# A nanobody against a DUF3244 domain-containing protein from Aequorivita

The surface that the nanobody covered on this Aequorivita protein, a DUF3244 domain-containing protein, was made of strands and their adjoining loops. It combined exposed hydrophobic side chains with polar and charged groups.

Target sequence: MKKLLTLIAFLLVSFVYGQENNNTDYSSTISMEPSEVSSSALLNFEFSDASTIKYIISRNDIDVSTKEISKNEGLQMVKADFSFLENGTYEIRFLIDEVEVKKIAFRKI

Starting nanobody: QVQLVESGGGLVQAGGSLRLSCAASGFTSDDKQMAWYRQAPGKEREWVAAINIFFNTIKYADSVKGRFTISRDNAKNTVYLQMNSLKPEDTAVYYCYVYYERNYWGQGTQVTVSA

Modelled complex:
């Protein structure tokens, strides 16, 4: 009886702490559209915290552009100008606190 | 120079409607996001609705979806927030916000929703 009740209480506490670890999923909160870009793309940052976001555009593992965004609290949408890019396949990587939190492949057309 | 002018705040009974306006001047292109934020007494400021002007993409906070509508007037570089089915929880100072190379904030307009 006592061991079962202690186990249930421990499992409930563990469940609550486990839920907190899922609150900062940057991968689902950062997106870019469209995936085939003729001139500009919309960057979406759908998370609540204010952050400095760095994004790095690369082709064949060579960085071709780096930008910083001073994101305010709440959702932010940013137009990114890609008109200077040659046509081809690229990656854009997003960093928060020097940690890569998202990588997106896109094509400049 | 950039200027943001909010208007349309006031006192309204629960279930009522208000329309906020934000006139933005001093911007030279459509490369901007405009948004509404609000701050209730003793709470952190929270975003409410946003529009990216270049892409015409609109997003809402879950707490206001279906009740609030953001729109724009292309001729006046103005955005609106139509607030329907107002609740006492919507009581706050509402701020116009613009992102254009950096952040710009309006002075705010008070919205008070009485029970």
């Amino acid at each position: 009886m006592k061991k079962l009740l202690t186990l249930i209480a421990f499992l409930l506490v563990s469940f609550v702490y486990g839920q907190e670890n899922n609150n900062t999923d940057y991968s689902s909160t950062i997106s870019m559209e469209p995936s085939e870009v003729s001139s500009s793309a919309l960057l979406n940052f759908e998370f609540s915290d204010a952050s400095t976001i760095k994004y790095i555009i690369s082709r064949n593992d060579i960085d071709v552009s780096t930008k910083e965004i001073s994101k305010n609290e709440g959702l932010q949408m940013v137009k990114a100008d890609f008109s200077f890019l040659e046509n081809g396949t690229y990656e854009i990587r997003f960093l928060i606190d020097e940690v890569e939190v998202k990588k997106i492949a896109f094509r400049k057309i | 120079q950039v200027q943001l002018v909010e208007s349309g705040g006031g006192l309204v009974q629960a279930g009522g409607s208000l329309r906020l306006s934000c006139a933005a001047s001093g911007f030279t292109s459509d490369d901007k996001q405009m948004a509404w934020y609000r701050q209730a007494p003793g709470k952190e400021r929270e975003w409410v609705a946003a529009i990216n002007i270049f892409f015409n993409t609109i997003k809402y906070a879950d707490s206001v979806k279906g009740r609030f509508t953001i729109s724009r007037d292309n001729a006046k570089n103005t955005v609106y927030l139509q607030m329907n089915s107002l609740k006492p929880e919507d009581t706050a100072v509402y701020y116009c916000y613009v992102y254009y190379e950096r952040n710009y904030w309006g002075q705010g307009t008070q919205v008070t929703v009485s029970a």

All structures and effects described here came from computer prediction, and none was confirmed by experiment. Residues are numbered sequentially along each chain, without an antibody numbering scheme.

In the starting model, the binder's CDR2 loop covered the target's Leu42 and Met77 and reached its Lys79, which also paired with Asp31 of CDR1. CDR3 lay against the target's Asn72, Gln76 and Val78, while framework residues met the target loop around Glu73. Each candidate introduced one or two swaps into the parent sequence, meaning the best design up to that point, and was compared with it.

## The flanks of the site: target Lys79 and the Ser70 region

The first candidate, p.Phe54His/p.Tyr99Trp, had weaker predicted binding and was set aside. In CDR2, His54 rested against the target's Lys79 as phenylalanine had. In CDR3, Trp99 kept the tyrosine's contacts with the target's Gln76 and Val78. Histidine is smaller and more polar than phenylalanine, and tryptophan is bulkier than tyrosine, so either might have fitted less well, but the unchanged contacts did not say which.

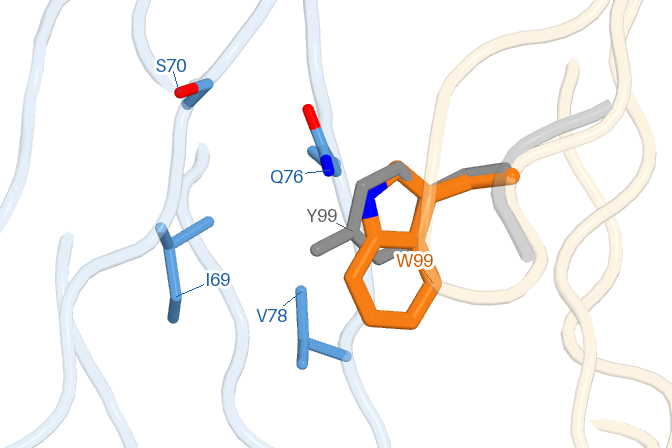
The p.Tyr99Trp swap is shown near target Ile69, Ser70, Gln76 and Val78, with the old side chain in gray, the new one in orange and the target's residues in blue. Here and below, any dashes link polar atoms that lie close in one sampled model; some don't hold up in repeat predictions, and the text doesn't count them.

With p.Phe54Tyr/p.Asn103His, the modelled interface improved, and this became the parent sequence. Tyr54 stayed against the target's Lys79. In CDR3, Asn103 had only grazed the target's Ser70, Asn72 and Gln76, whereas His103 hydrogen-bonded to the backbone and side chain of Ser70 and leaned on Asn72. The binder's Lys59 lost its close packing with the target's Glu46. An imidazole ring offers both polar atoms and a flat face, which plausibly suited this polar patch, although the pair alone could not establish which swap helped.

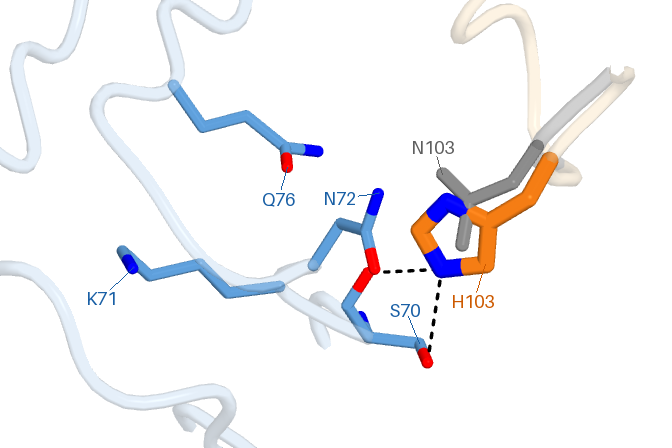
The p.Asn103His swap is shown with target Ser70, Lys71, Asn72 and Gln76.

Predicted binding was much weaker for p.Asp31Glu/p.Ile51Leu, so neither swap was kept. Glu31 preserved the aspartate's salt bridge to the target's Lys79, and the binder's position 51 only brushed the target's Met77 with either side chain. The contacts therefore left the loss unexplained. A longer acid or a differently branched residue at the base of CDR2 may have strained the loops, a reminder that conservative swaps can be costly.

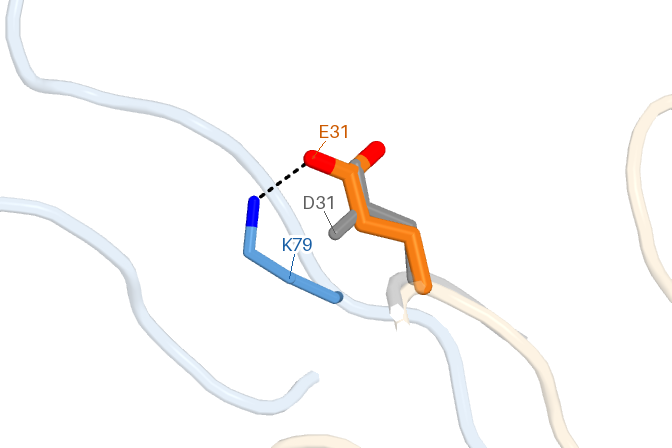
The p.Asp31Glu swap is shown beside target Lys79.

## CDR2 over target Leu42, Met77 and Lys79

The candidate p.Asn52His/p.Thr57Ile was predicted to improve binding and became the new parent sequence. Both binder positions touched the target's Leu42 and Met77 before and after the change. Those target side chains form a hydrophobic patch, and replacing two small polar residues with a ring and a larger aliphatic group may have covered it more fully. The gain belonged to the pair.

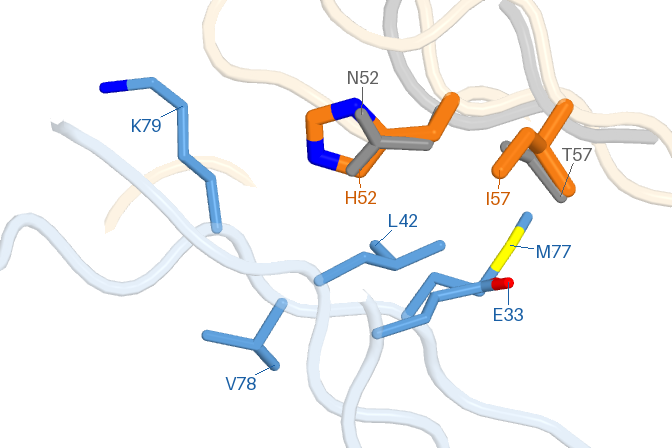
The swaps p.Asn52His/p.Thr57Ile are shown with target Leu42, Met77 and their neighbors.

Under p.His52Tyr/p.Tyr54Met, the modelled interface deteriorated sharply, and the parent sequence stood. Tyr52 still met the target's Leu42 and Met77, but Met54 hardly reached Lys79. Nearby, the binder's Phe55 lost contact with the target's Ser40 and Ala41, while its Gln33 gained a hydrogen bond to the backbone of target Leu75. The larger ring at 52, the missing ring at 54, or both seemed to have shifted the seating of CDR2.

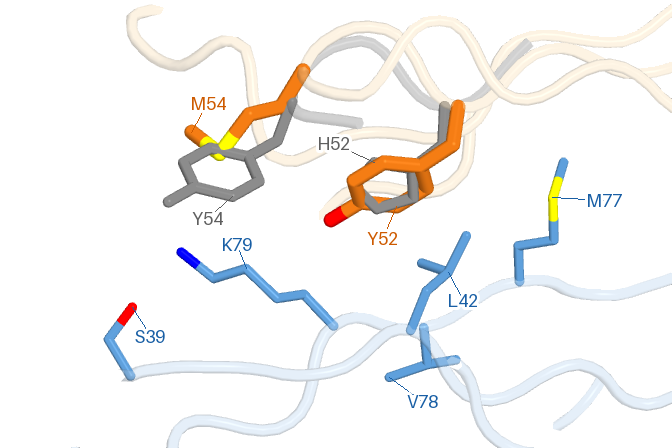
The swaps p.His52Tyr/p.Tyr54Met are shown with target Ser39, Leu42, Met77, Val78 and Lys79.

The single swap p.Tyr54Phe left predicted binding essentially unchanged, and tyrosine was retained. Either ring lay against the target's Lys79, whose long aliphatic stem can pack against an aromatic face. The hydroxyl thus appeared dispensable, which also suggested that His103 had supplied most of the gain when it arrived together with Tyr54.

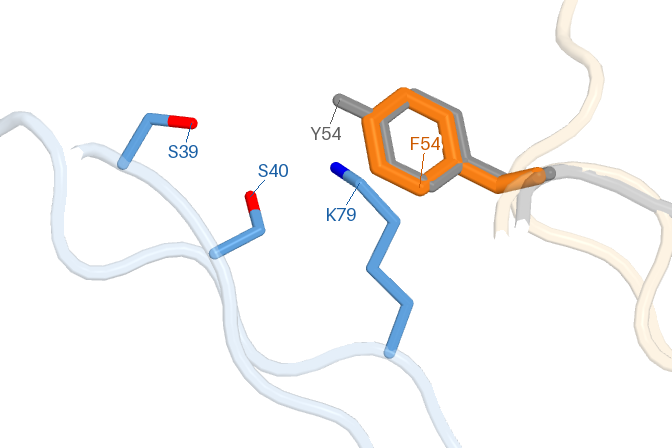
The p.Tyr54Phe swap is shown with target Ser39, Ser40 and Lys79.

The combination p.Tyr54Phe/p.Ile57Leu was predicted to impair binding and was dropped. Phe54 again met the target's Lys79, and Leu57 touched Leu42 and Met77 as isoleucine had. Since Phe54 alone had been neutral, leucine was the likely cause. Isoleucine and threonine both branch at the beta carbon and leucine does not, so side-chain shape or backbone preference may have mattered more than hydrophobicity.

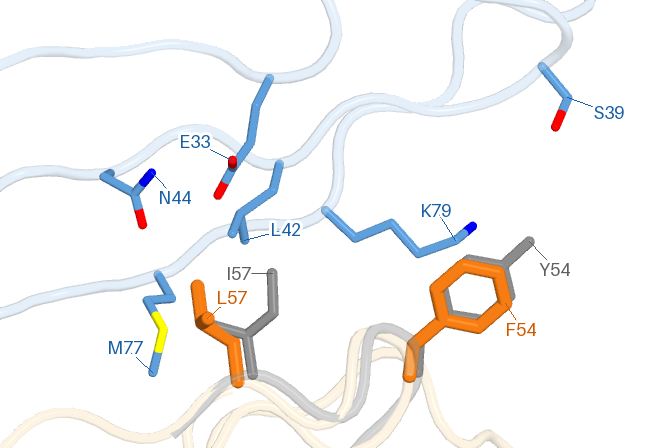
The swaps p.Tyr54Phe/p.Ile57Leu are shown with target Leu42, Met77, Lys79 and surrounding residues.

For p.Tyr54Ser/p.Phe55Gly, predicted binding was far weaker, and the candidate was discarded. In the parent, Tyr54 had covered the target's Lys79, and Phe55 had spanned Ser40, Ala41, Leu42 and Lys79. The variant could not be placed reliably on the target, so its contacts could not be read. Removing both rings presumably took away much of the packing surface of CDR2, and glycine may also have loosened the loop.

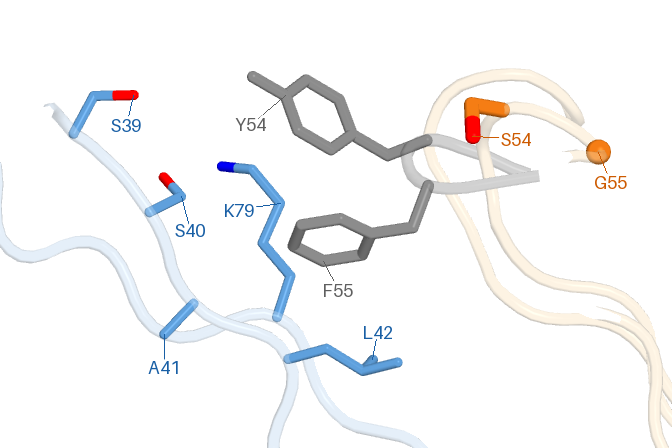
The p.Tyr54Ser/p.Phe55Gly variant is superimposed on the parent's pose, with target Ser39, Ser40, Ala41, Leu42 and Lys79.

## CDR1 and its CDR2 neighbors along the Gln76 to Lys79 strand

The modelled interface deteriorated with p.Asp31Ser/p.Gln33Leu, which was not carried forward. Ser31 lost the salt bridge and remained only in marginal contact with the target's Lys79. Leu33 still lay against the target's Gln76 and Met77 but lacked the glutamine's hydrogen bond to the Met77 backbone. Each swap removed a polar interaction that the new side chain could not replace, and either or both could have caused the decline.

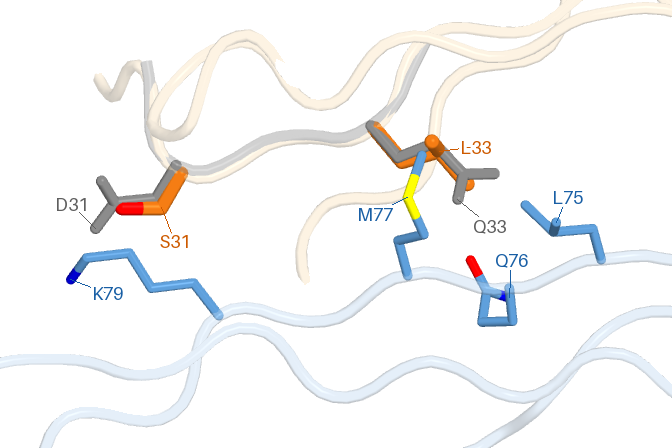
The swaps p.Asp31Ser/p.Gln33Leu are shown with target Leu75, Gln76, Met77 and Lys79.

Predicted binding held about level with p.Lys32Tyr/p.Ile57Thr, so the parent sequence stayed. The binder's position 32 had no persistent contact with the target as either residue, and Thr57 kept the contacts with target Leu42 and Met77. This fitted a tolerance for beta-branched threonine and hinted that His52 had mattered more than Ile57 in their joint gain, although Tyr32 could have masked a cost.

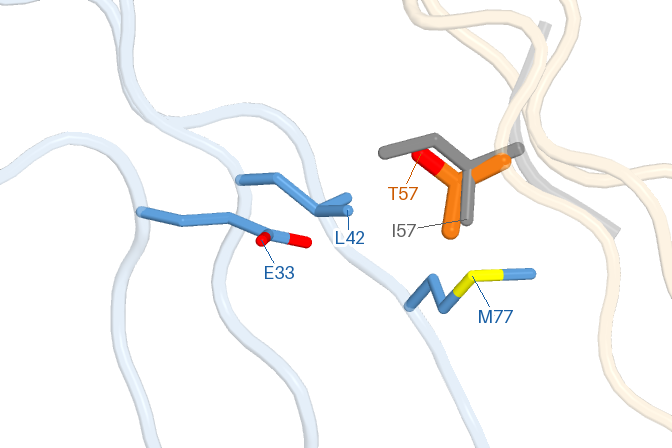
The p.Ile57Thr swap is shown with target Glu33, Leu42 and Met77.

On its own, p.Tyr54Gly was predicted to impair binding and was rejected. Glycine gave up the contact with the target's Lys79, and a new hydrogen bond from the binder's Gln33 to the backbone of target Leu75 did not make up for it. Read alongside the neutral phenylalanine swap, this pointed to the ring as the useful part of Tyr54, though added loop flexibility may have contributed.

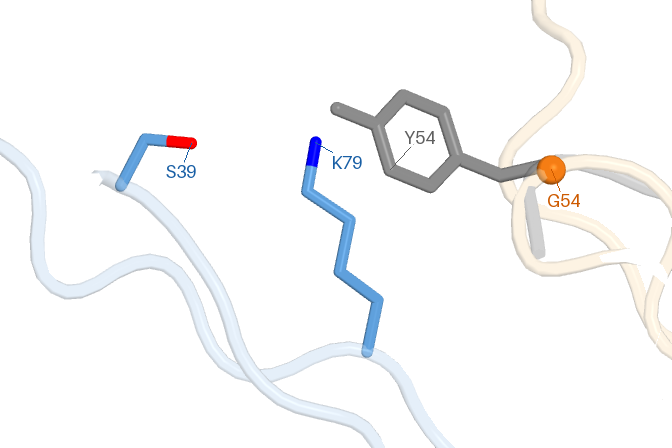
The p.Tyr54Gly swap is shown with target Ser39 and Lys79.

Much weaker predicted binding followed p.Asp31Arg/p.Ile57Val, and the parent sequence was kept. Arg31 no longer engaged the target's Lys79, while Val57 still touched Leu42 and Met77. Elsewhere, the binder's Lys59 came away from target Met77, and its His103 lost the hydrogen bond to the side chain of target Ser70. Replacing an attractive charge with a repulsive one beside Lys79 was the more plausible cause, but valine was never tested alone.

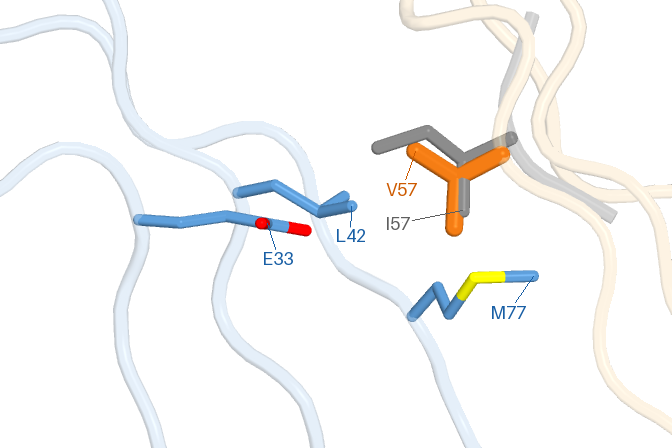
The p.Ile57Val swap is shown with target Glu33, Leu42 and Met77.

## CDR3 and the rim of the site

The modelled interface improved with p.Tyr100Asp, which was taken into the parent sequence. Neither tyrosine nor aspartate at this CDR3 position made lasting contact with the target, so direct interactions did not explain the gain. An effect on loop conformation or on overall charge was possible but remained conjecture.

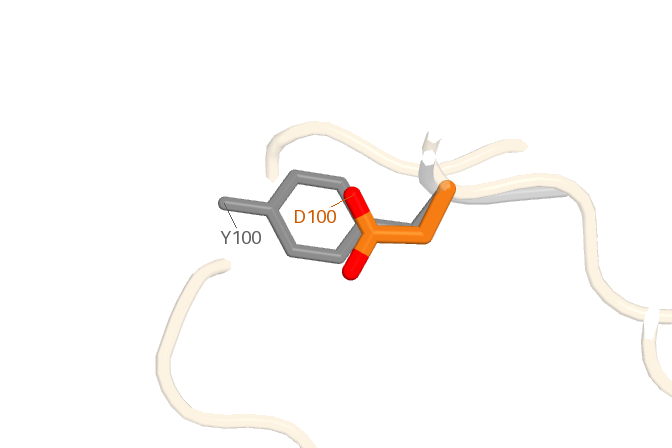
The p.Tyr100Asp swap is shown, with no target residue near enough to be drawn.

Next, p.His52Glu/p.Lys59Arg gave weaker predicted binding and was left behind. Glu52 still touched the target's Leu42 and Met77, placing a carboxylate on a hydrophobic patch. In the parent, Lys59 had packed against the target's Glu46, Leu75 and Met77 and formed a salt bridge with Glu46. Arg59 kept only Leu75 and Met77, despite carrying the same charge. The binder's Tyr54 gained contact with target Ser40, but this apparently did not offset the poorly placed acid, the lost ion pair, or both.

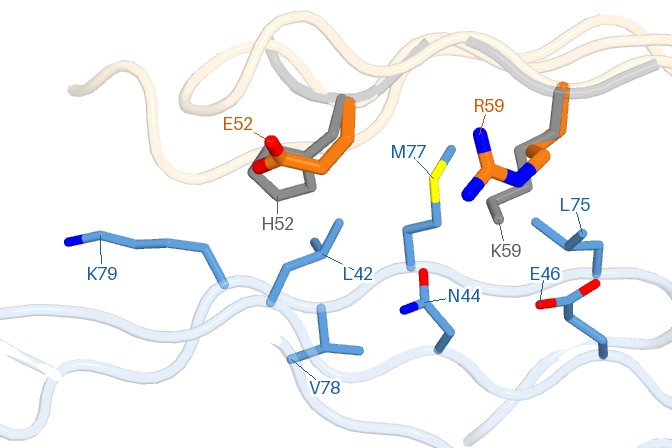
The swaps p.His52Glu/p.Lys59Arg are shown with target Leu42, Glu46, Leu75, Met77 and their neighbors.

The pair p.Asp31Tyr/p.Tyr54Trp was predicted to impair binding and was not adopted. Both new rings touched the target's Lys79, but the salt bridge from position 31 was gone. Aromatic packing seemed a poor substitute for charge pairing there, although the bulk of Trp54 could also have been responsible.

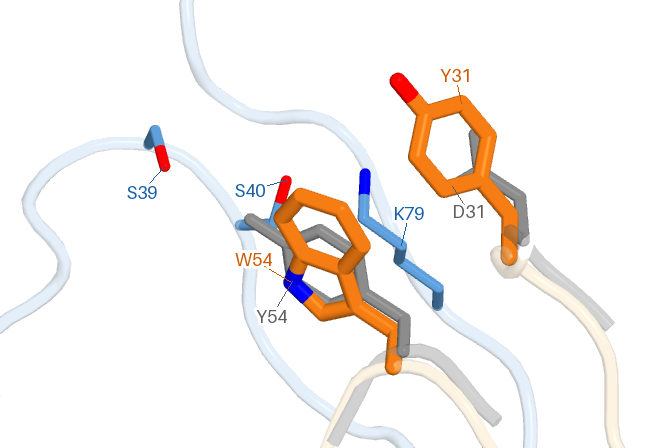
The swaps p.Asp31Tyr/p.Tyr54Trp are shown with target Ser39, Ser40 and Lys79.

With p.Tyr97Phe/p.Tyr99Phe, the modelled interface scarcely changed in quality, and both tyrosines stayed. Phe97 remained against the target's Asn72 but lost the hydrogen bond to Gln76, while Phe99 kept its contacts with Gln76 and Val78. The binder's His103 also lost its bond to the side chain of target Ser70. These hydrogen bonds appeared to add little net benefit, perhaps because water can satisfy exposed polar groups about as well.

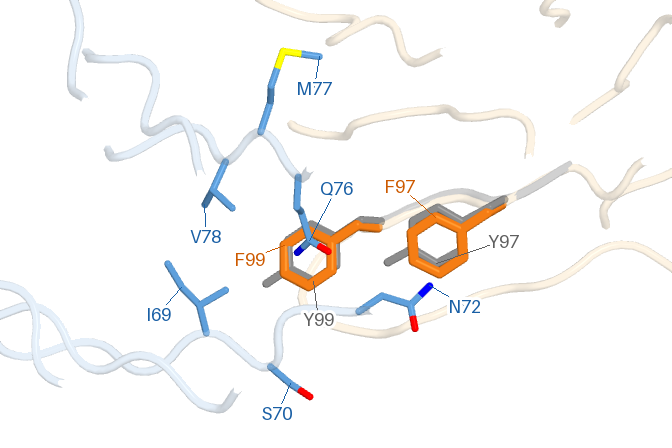
The swaps p.Tyr97Phe/p.Tyr99Phe are shown with target Asn72, Gln76, Val78 and nearby residues.

## The tip of CDR2 between target Ser40 and Lys79

Predicted binding became much weaker with p.Phe55Leu, and phenylalanine was retained. Its ring had bridged the target's Ser40, Ala41, Leu42 and Lys79, whereas leucine lost all of these and merely skimmed target Glu33. The binder's Tyr54 picked up packing and a backbone hydrogen bond at target Ser40, and its Gln33 bonded to the backbone of target Leu75, without rescuing the prediction. This single swap suggested that the spot needed a broad, flat ring and that hydrophobicity alone was insufficient.

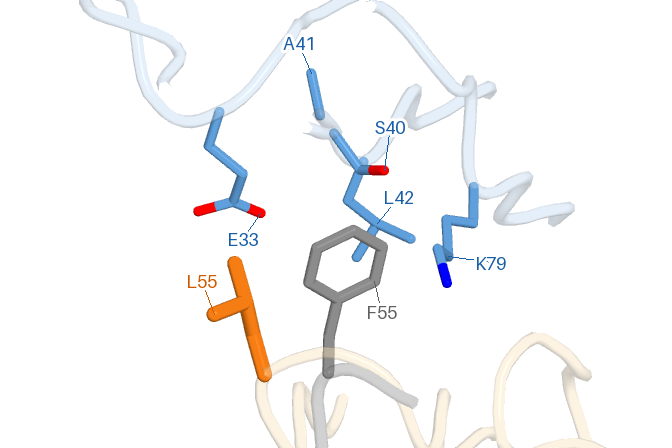
The p.Phe55Leu swap is shown with target Glu33, Ser40, Ala41, Leu42 and Lys79.

Tested again, now in the parent carrying Asp100, p.Tyr54Phe made no appreciable difference to predicted binding, and Tyr54 stayed. The ring still rested on the target's Lys79, in agreement with the earlier inference that the hydroxyl contributed little.

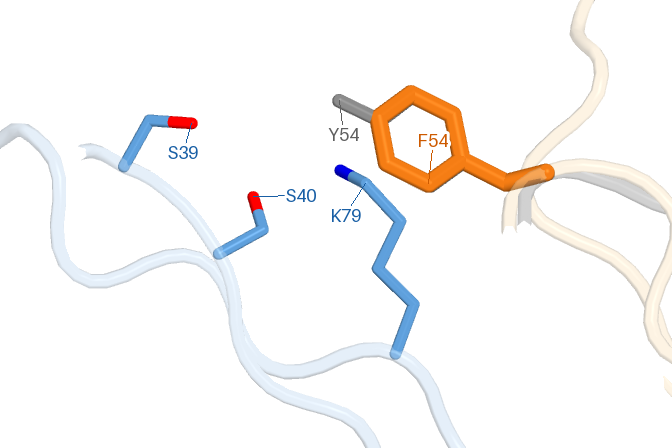
The p.Tyr54Phe swap is shown in the Asp100 background with target Ser39, Ser40 and Lys79.

## The whole interface

The best design overall carried p.Asn52His/p.Phe54Tyr/p.Thr57Ile/p.Tyr100Asp/p.Asn103His. Its predicted binding was much stronger than that of the starting nanobody, and its interface was modelled with confidence.

Final nanobody: QVQLVESGGGLVQAGGSLRLSCAASGFTSDDKQMAWYRQAPGKEREWVAAIHIYFNIIKYADSVKGRFTISRDNAKNTVYLQMNSLKPEDTAVYYCYVYDERHYWGQGTQVTVSA

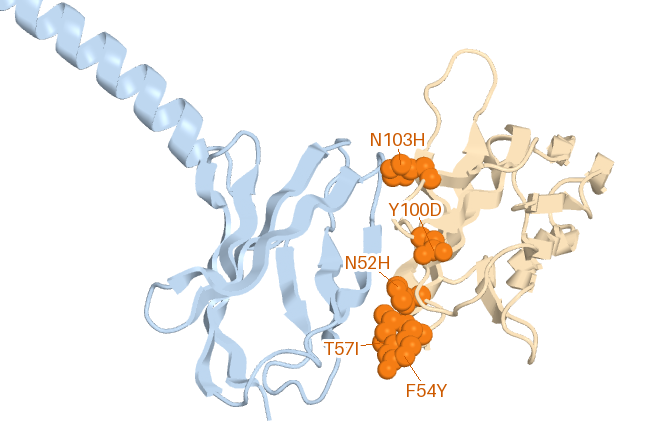
The whole final complex is shown with the target in pale blue, the binder in pale orange and the side chains that differ from the start as orange spheres.

The predictions favored a binder that covered the target's Leu42 and Met77 and enclosed its Lys79. The clearest preference was for phenylalanine at binder position 55, supported by tyrosine or phenylalanine at 54. Aspartate at 31 supplied the counter-charge to Lys79, and every candidate that replaced it fared worse, though always with a second swap. Over the hydrophobic patch, the models favored histidine at 52 with isoleucine, or possibly threonine, at 57.

Around this core, the favored design kept Gln33 for the backbone of target Met77, Lys59 for target Glu46 and His103 for the target's Ser70 and Asn72. Positions 97 and 99 accepted tyrosine or phenylalanine, and aspartate was preferred to tyrosine at 100 for reasons the contacts did not reveal. The framework's Tyr37, Arg45 and Trp47 held the target loop from Asn72 to Leu75 but were never varied.

The predictions argued most directly against removing the ring at 54 or 55, and against leucine at 57. With the caution owed to paired swaps, they also disfavored a positive charge at 31, tyrosine or glutamate at 52, arginine at 59, and tryptophan at 54 or 99.